The starting design is an 86-residue minibinder that rests its third helix, two strands and nearby loops against a DUF1850 domain-containing protein from Bacillaceae. All structures and effects on binding described here are computed predictions, not measurements.

Target sequence: MQIYLPYNDTVFWEEKIQPHDTFYHEYLHSVELSPVREYFTVDEEFRMIATESWTKSFGAGLPYETKDHFEIVDGFFVIQDHRELEYLNILPSHLYPHSFYFGEESIDLSGELSGERIRIQVVHHE

Starting binder sequence: GVEIKTFNSVKEFLEELDEYLEDFPRIVEEVKGLDSDEDIHEAMVRVLREEYGSPLSSKLIPYLGPDGTLEVYIPKDGKVVLQIQN

From the binder's helix, Glu38 hydrogen-bonds to target Ser93, and His41 lies against Ser30 and Tyr96. Binder Leu56, Ile61 and Tyr63 gather around target Val31, with Tyr63 also reaching His29, Ala60 and Gly61. Binder Tyr73 rests on those last two and hydrogen-bonds to the Gly61 backbone. The backbones of binder Leu64, Pro66 and Asp67 bond to target Ser30, Leu91 and Arg117, respectively, while Pro66 also touches Tyr27 and Asp67 touches Asn89. Every mutation is made in the binder, on the running best.

## Round 1: Val2His

The binder is changed by Val2His, at an N-terminal loop position with no lasting target contact. What follows is a predicted enhancement of binding, and the mutation is kept. Histidine finds no stable partner either, so the contacts leave the gain unexplained.

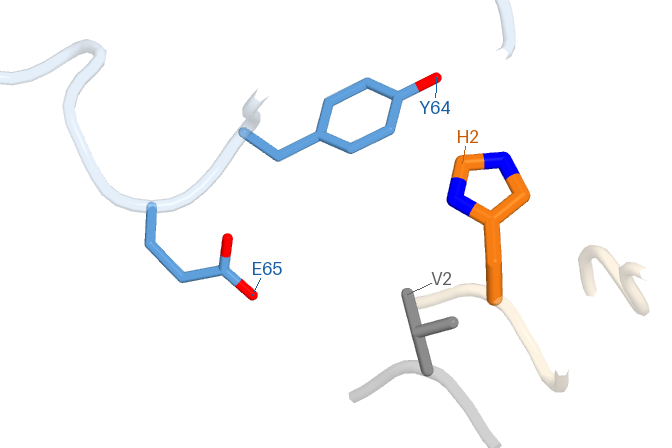
Val2His near target Tyr64 and Glu65, with the old side chain gray, the new one orange and target residues blue. The close-ups each come from a single predicted structure, whose polar contacts are dashed; the text follows the consensus of the predictions, so the two can differ.

## Round 2: Glu42Leu

Glu42Leu replaces an acidic residue of the third helix that lies against target Leu95. Benchmarked against the running best, the variant ranks far higher for predicted binding and is carried forward. Leucine touches the same partner. It probably gives Leu95 a better hydrophobic match and avoids the cost of drawing a carboxylate partly out of water.

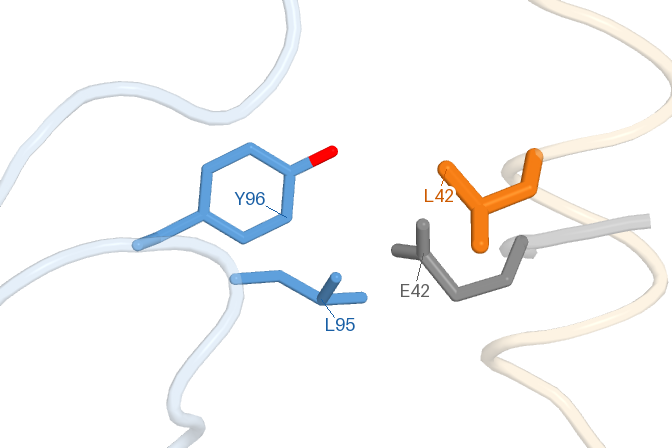
Glu42Leu with target Leu95 and Tyr96.

## Round 3: Lys59Val

Lys59Val alters a loop residue that has no regular contact with the target. Predicted binding gets much worse, and lysine stays. The variant cannot be placed on the target with confidence. No lost lysine contact accounts for this, but a β-branched valine may distort the loop between Leu56 and Ile61, both of which touch target Val31.

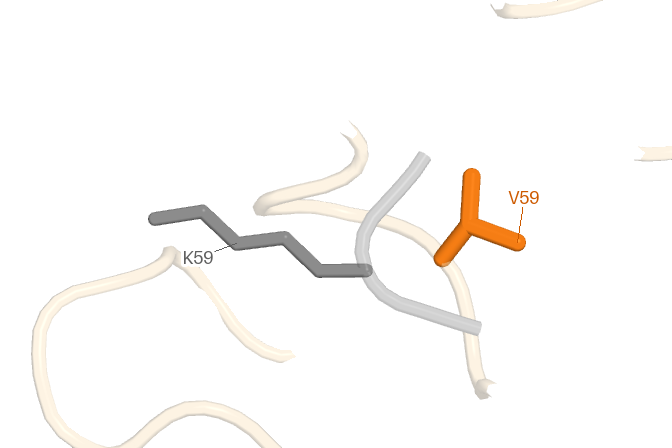
Lys59Val, with no target residue close enough to draw.

## Round 4: Gly78Lys

Gly78Lys adds a charged side chain in the fourth strand, where glycine makes no steady target contact. The computational call on binding is favorable, and the mutation joins Val2His and Glu42Leu in the running best. Lysine does not engage the target either, so any benefit is presumably indirect, perhaps through the binder's own fold.

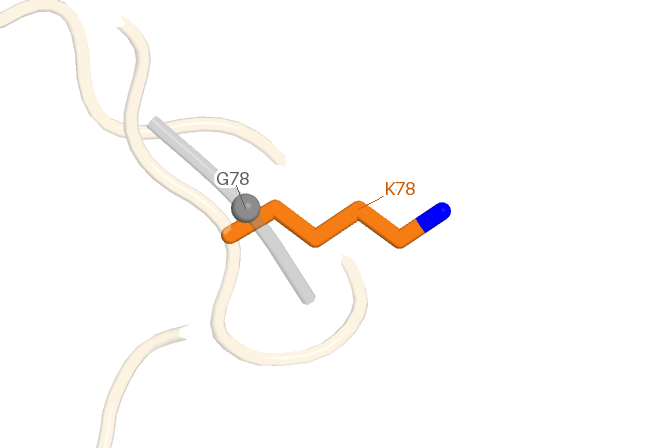
Gly78Lys, with no target residue within drawing range.

## Round 5: Val45Met

Val45Met lengthens a side chain of the third helix that has no consistent hold on the target. The predicted result is a large impairment of binding, so valine is retained. Methionine reaches target Val31, but a backbone hydrogen bond that the running best makes from Gln85 to target Arg117 disappears. The longer chain may crowd an already occupied patch and shift the binder, so an added contact need not be a gain.

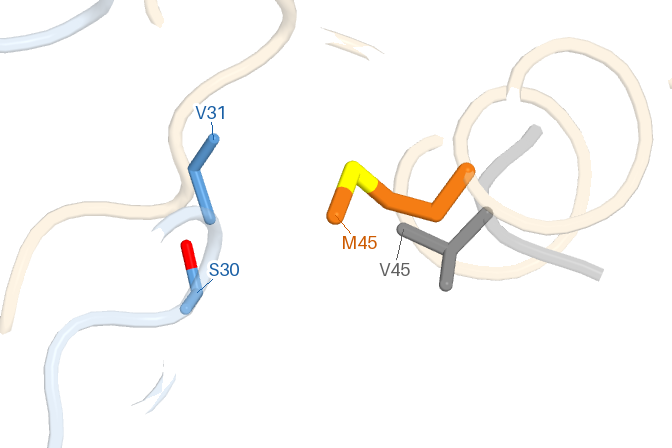
Val45Met with target Ser30 and Val31.

## Round 6: Lys59Val

Lys59Val is now made in a binder carrying Gly78Lys, with the loop lysine still lacking a stable target partner. The variant ranks far below the running best for predicted binding and is dropped. This time it has a pose, in which valine makes no lasting contact and two binder backbone bonds are lost, from Gln85 to target Arg117 and from Asn86 to target Tyr7. Both rounds fit an indirect role for this loop in seating the binder.

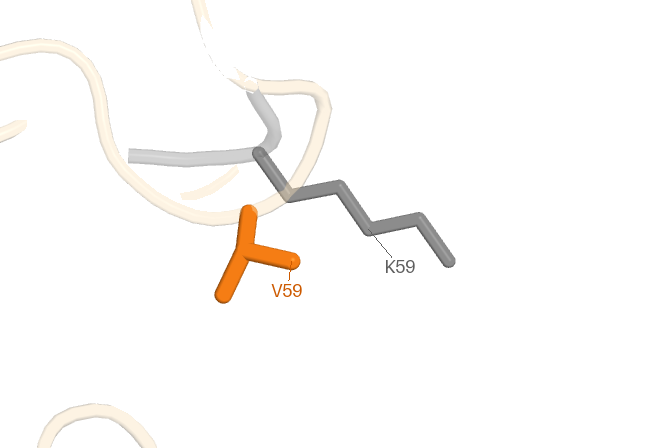
Lys59Val, with no target residue near enough to show.

## Round 7: Leu64Glu

Leu64Glu changes a second-strand residue that leans on target Tyr96 and bonds through its backbone to target Ser30. Binding is expected to get much worse, and the mutation is discarded. No reliable pose emerges. Glutamate could in principle keep the backbone bond, so the likelier problem is a charge where leucine offered a nonpolar surface to the aromatic ring.

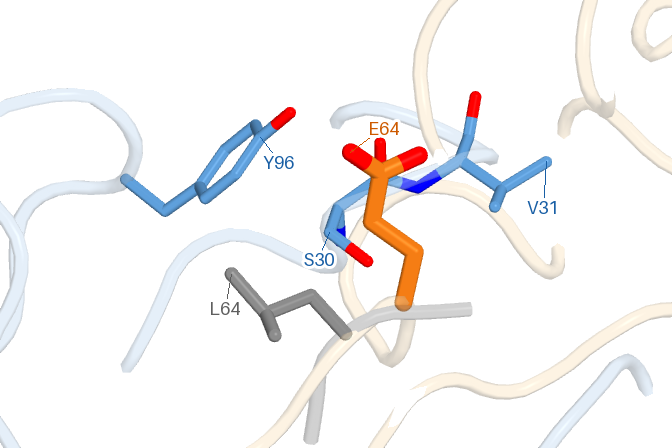
Leu64Glu laid onto the earlier design's pose, with target Ser30, Val31 and Tyr96.

## Round 8: Glu71Gln

Glu71Gln removes the charge from a third-strand residue that only grazes target Gly61. The predicted effect on binding is unfavorable, and glutamate remains. Glutamine does not sustain even that light touch. Since the two side chains are similar in size, the charge may matter, although the contacts reveal no charged partner on the target.

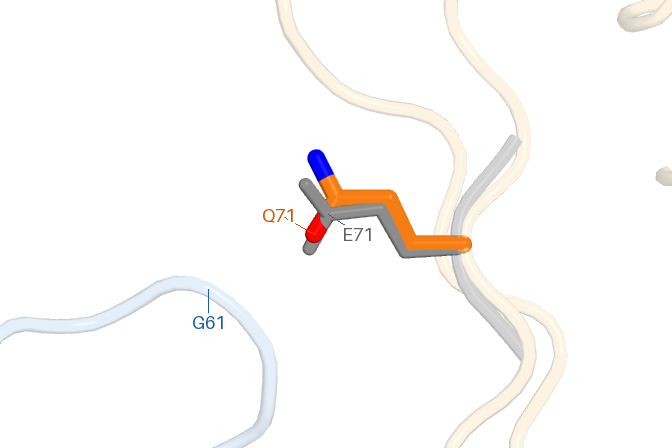
Glu71Gln with target Gly61.

## Round 9: Gly68Pro

The binder is changed by Gly68Pro at the start of the third strand, where glycine brushes target Leu91. A severe impairment of binding is predicted, and glycine is kept. The variant has no dependable placement on the target. Proline restricts the backbone far more than glycine does, and may disturb the preceding Pro66 and Asp67, whose backbones bond to target Leu91 and Arg117.

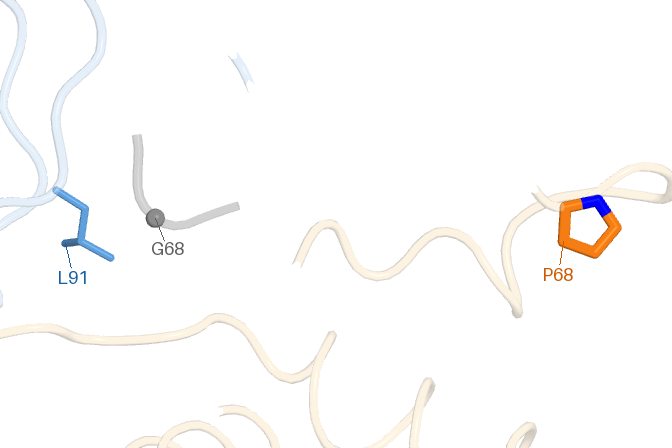
Gly68Pro laid onto the earlier design's pose, with target Leu91.

## Round 10: Ile84Leu

Ile84Leu moves a side-chain branch in the C-terminal loop, at a residue with no persistent target contact. Against the running best, the variant ranks lower for computed binding and is set aside. Leucine is no more engaged with the target, so the contacts offer no explanation. Isoleucine may simply fit better within the binder.

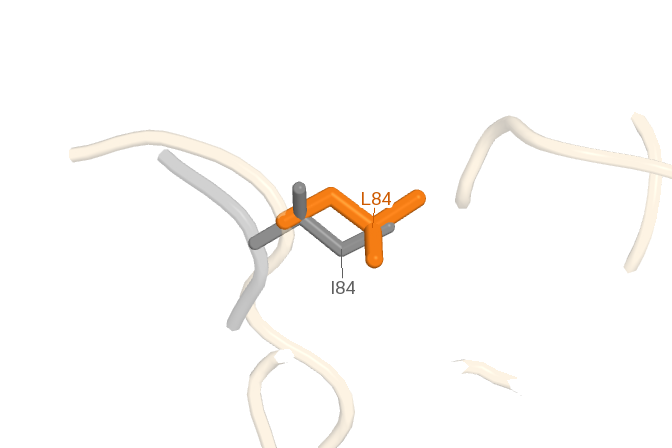
Ile84Leu, with no target residue close enough to draw.

## Round 11: Ile61Gly

Ile61Gly removes a second-strand side chain that sits against target Val31. Modelled binding gets far worse, so isoleucine stays. The complex no longer settles into a confident arrangement. Glycine probably both opens a gap in the hydrophobic cover around Val31 and loosens the strand that carries Tyr63 and Leu64.

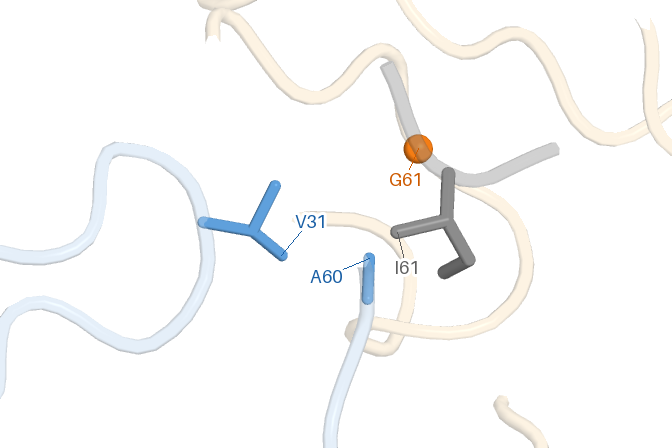
Ile61Gly with target Val31 and Ala60.

## Round 12: Asn86Thr

Asn86Thr changes the binder's C-terminal residue, whose backbone hydrogen-bonds to target Tyr7. The computational call on binding is strongly unfavorable, and asparagine is retained. Threonine holds no steady contact, and the neighboring bond from Gln85 to target Arg117 goes too. Both lost bonds use the binder's backbone, which suggests that the side chain influences how the tail lies.

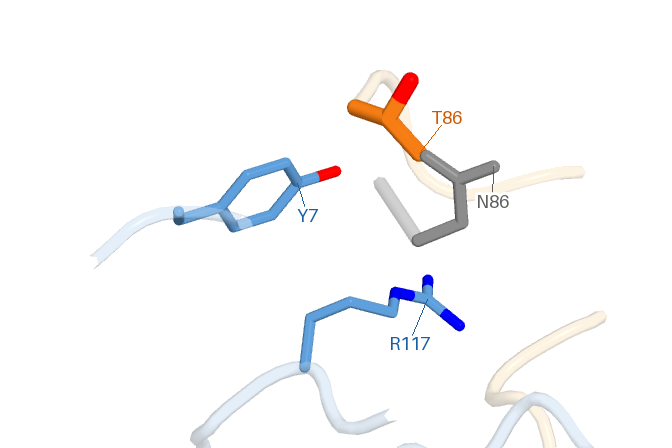
Asn86Thr with target Tyr7 and Arg117, the old binder laid onto the new pose.

## Round 13: Gly68Thr

Gly68Thr places a small, polar, branched side chain where glycine lightly touches target Leu91. What follows is a large predicted impairment of binding, and the running best is unchanged. As with proline, no trustworthy pose is found. That two such different residues behave alike suggests the position needs either glycine's backbone freedom or its lack of bulk.

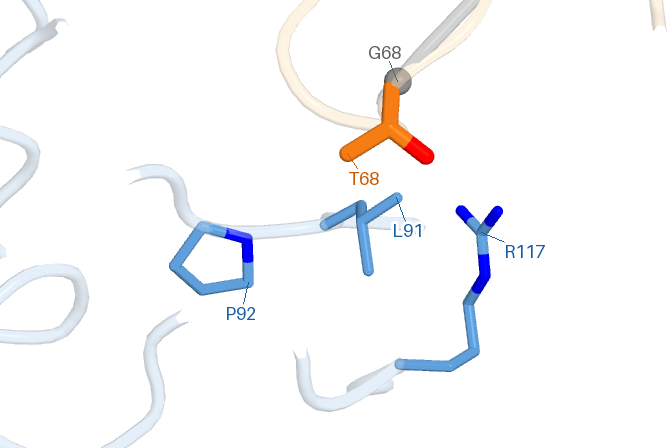
Gly68Thr laid onto the earlier design's pose, with target Leu91, Pro92 and Arg117.

## Round 14: Pro62Ala

Pro62Ala replaces a second-strand proline that just skims target Ser30 and Val31. The variant ranks below the running best for predicted binding and is not kept. Alanine preserves both faint contacts, but the bond from binder Asn86 to target Tyr7 is lost. Proline's value may lie in fixing the strand's shape between Ile61 and Tyr63.

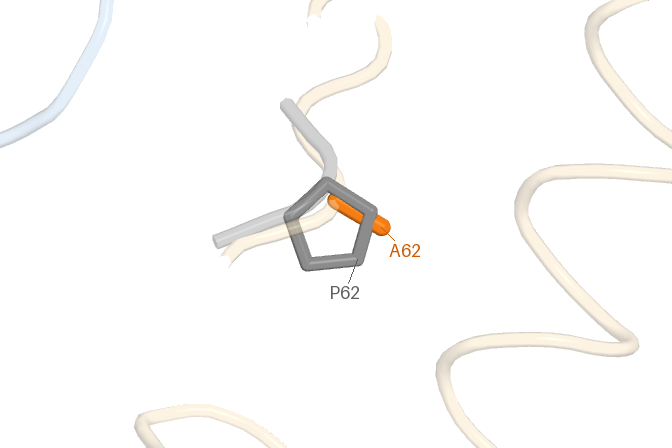
Pro62Ala, with no target residue within drawing range.

## Round 15: Tyr63Leu

Tyr63Leu exchanges the second-strand ring that spans target His29, Val31, Ala60 and Gly61 for a smaller aliphatic group. Binding is predicted to get worse, and tyrosine remains. Leucine still meets His29 and Val31 but no longer touches Ala60 or Gly61. Hydrophobicity alone seems insufficient here, since bridging the two target segments probably takes the ring's reach.

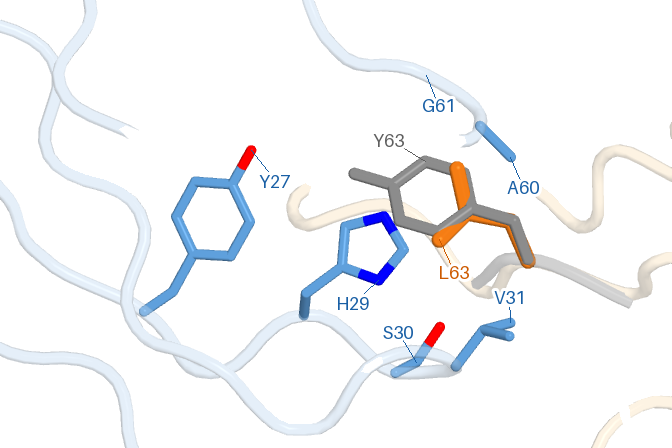
Tyr63Leu with target Tyr27, His29, Ser30, Val31, Ala60 and Gly61.

## Round 16: His41Lys

His41Lys alters a residue of the third helix that lies against target Ser30 and Tyr96 and, in the running best, hydrogen-bonds to Tyr96. The predicted effect on binding is highly unfavorable, so histidine stays. The variant's position on the target becomes uncertain. A flexible, charged lysine probably cannot reproduce the compact ring's combination of packing and directed hydrogen bonding.

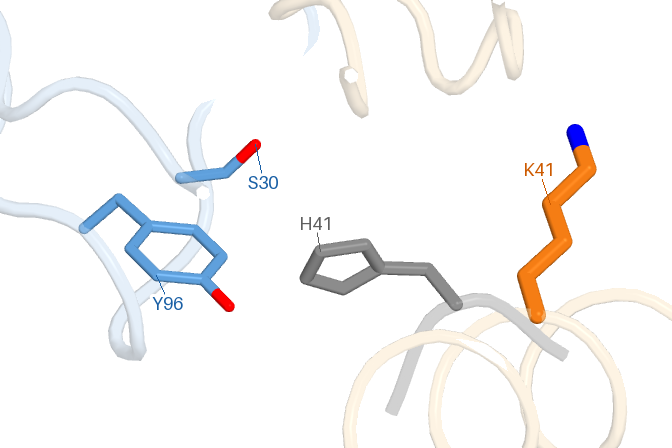
His41Lys laid onto the earlier design's pose, with target Ser30 and Tyr96.

## Round 17: Asn86Met

Asn86Met puts a longer, nonpolar side chain on the terminal residue whose backbone bonds to target Tyr7. The modelled consequence is an impairment of binding, smaller than with threonine, and the mutation is dropped. Methionine also loses the Tyr7 bond and gains nothing lasting. Asparagine may favor a tail conformation that neither replacement supports.

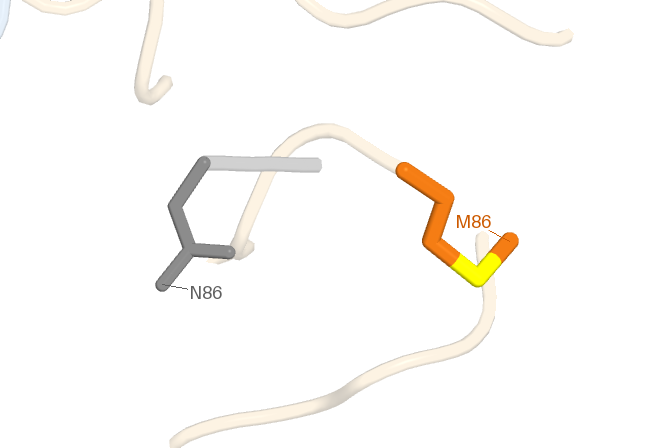
Asn86Met with the old binder laid onto the new pose and no target residue close enough to draw.

## Round 18: Asp67Trp

Asp67Trp introduces a large aromatic group at a loop position whose backbone bonds to target Arg117. Benchmarked against the running best, it ranks lower for predicted binding, and aspartate is kept. Tryptophan preserves that bond, but the one from binder Gln85 to Arg117 is lost. Its bulk may displace the tail, or the loss of negative charge near the arginine may be costly.

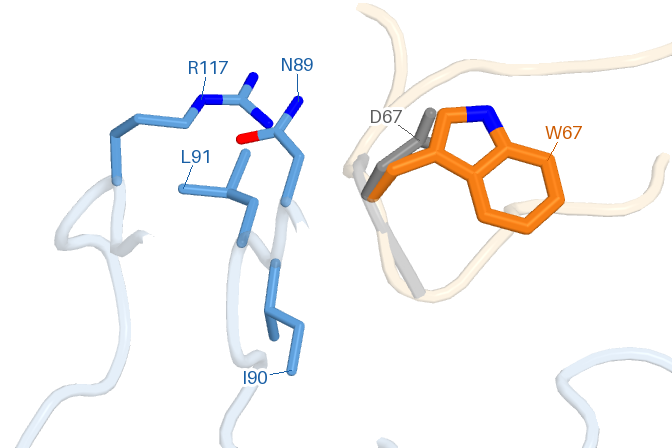
Asp67Trp with target Asn89, Ile90, Leu91 and Arg117.

## The resulting design and its target

The best design overall is Val2His + Glu42Leu + Gly78Lys, which ranks far above the start for predicted binding and has a confidently modelled interface.

Final binder sequence: GHEIKTFNSVKEFLEELDEYLEDFPRIVEEVKGLDSDEDIHLAMVRVLREEYGSPLSSKLIPYLGPDGTLEVYIPKDKKVVLQIQN

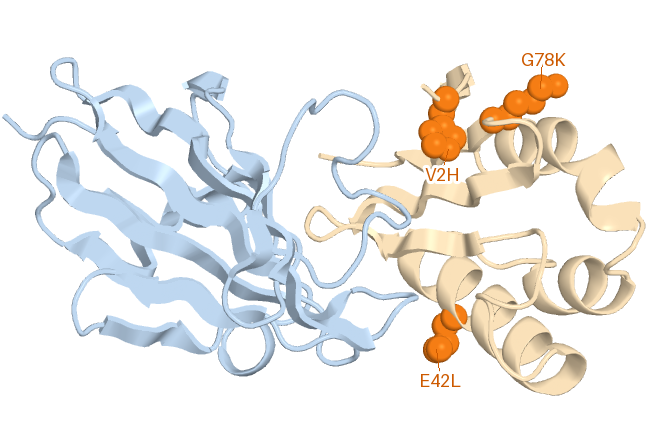
The whole final complex, with the target pale blue, the binder pale orange and side chains that differ from the start as orange spheres.

The predictions favor nonpolar side chains against the target's hydrophobic residues. Target Leu95 is better matched by leucine than by glutamate at binder position 42, the largest single gain. Target Val31 is covered by Leu56, Ile61 and Tyr63, with the aromatic ring extending to target Ala60 and Gly61 alongside binder Tyr73. Target Tyr96 is served by a nonpolar Leu64 and a hydrogen-bonding His41, while binder Glu38 supplies a polar partner for target Ser93.

Much of the remaining interface uses the binder's backbone, at Leu64, Pro66, Asp67, Gln85 and Asn86. The predictions favor keeping the residues that appear to shape it, notably Lys59, Pro62, Gly68 and Asn86, along with Glu71 and Ile84. His2 and Lys78 are also preferred, for reasons the contacts do not show. The changes to avoid, on this computed evidence, are glutamate at 64 or lysine at 41 beside target Tyr96, smaller side chains at 61 or 63, and added bulk at 45, 67 or 68.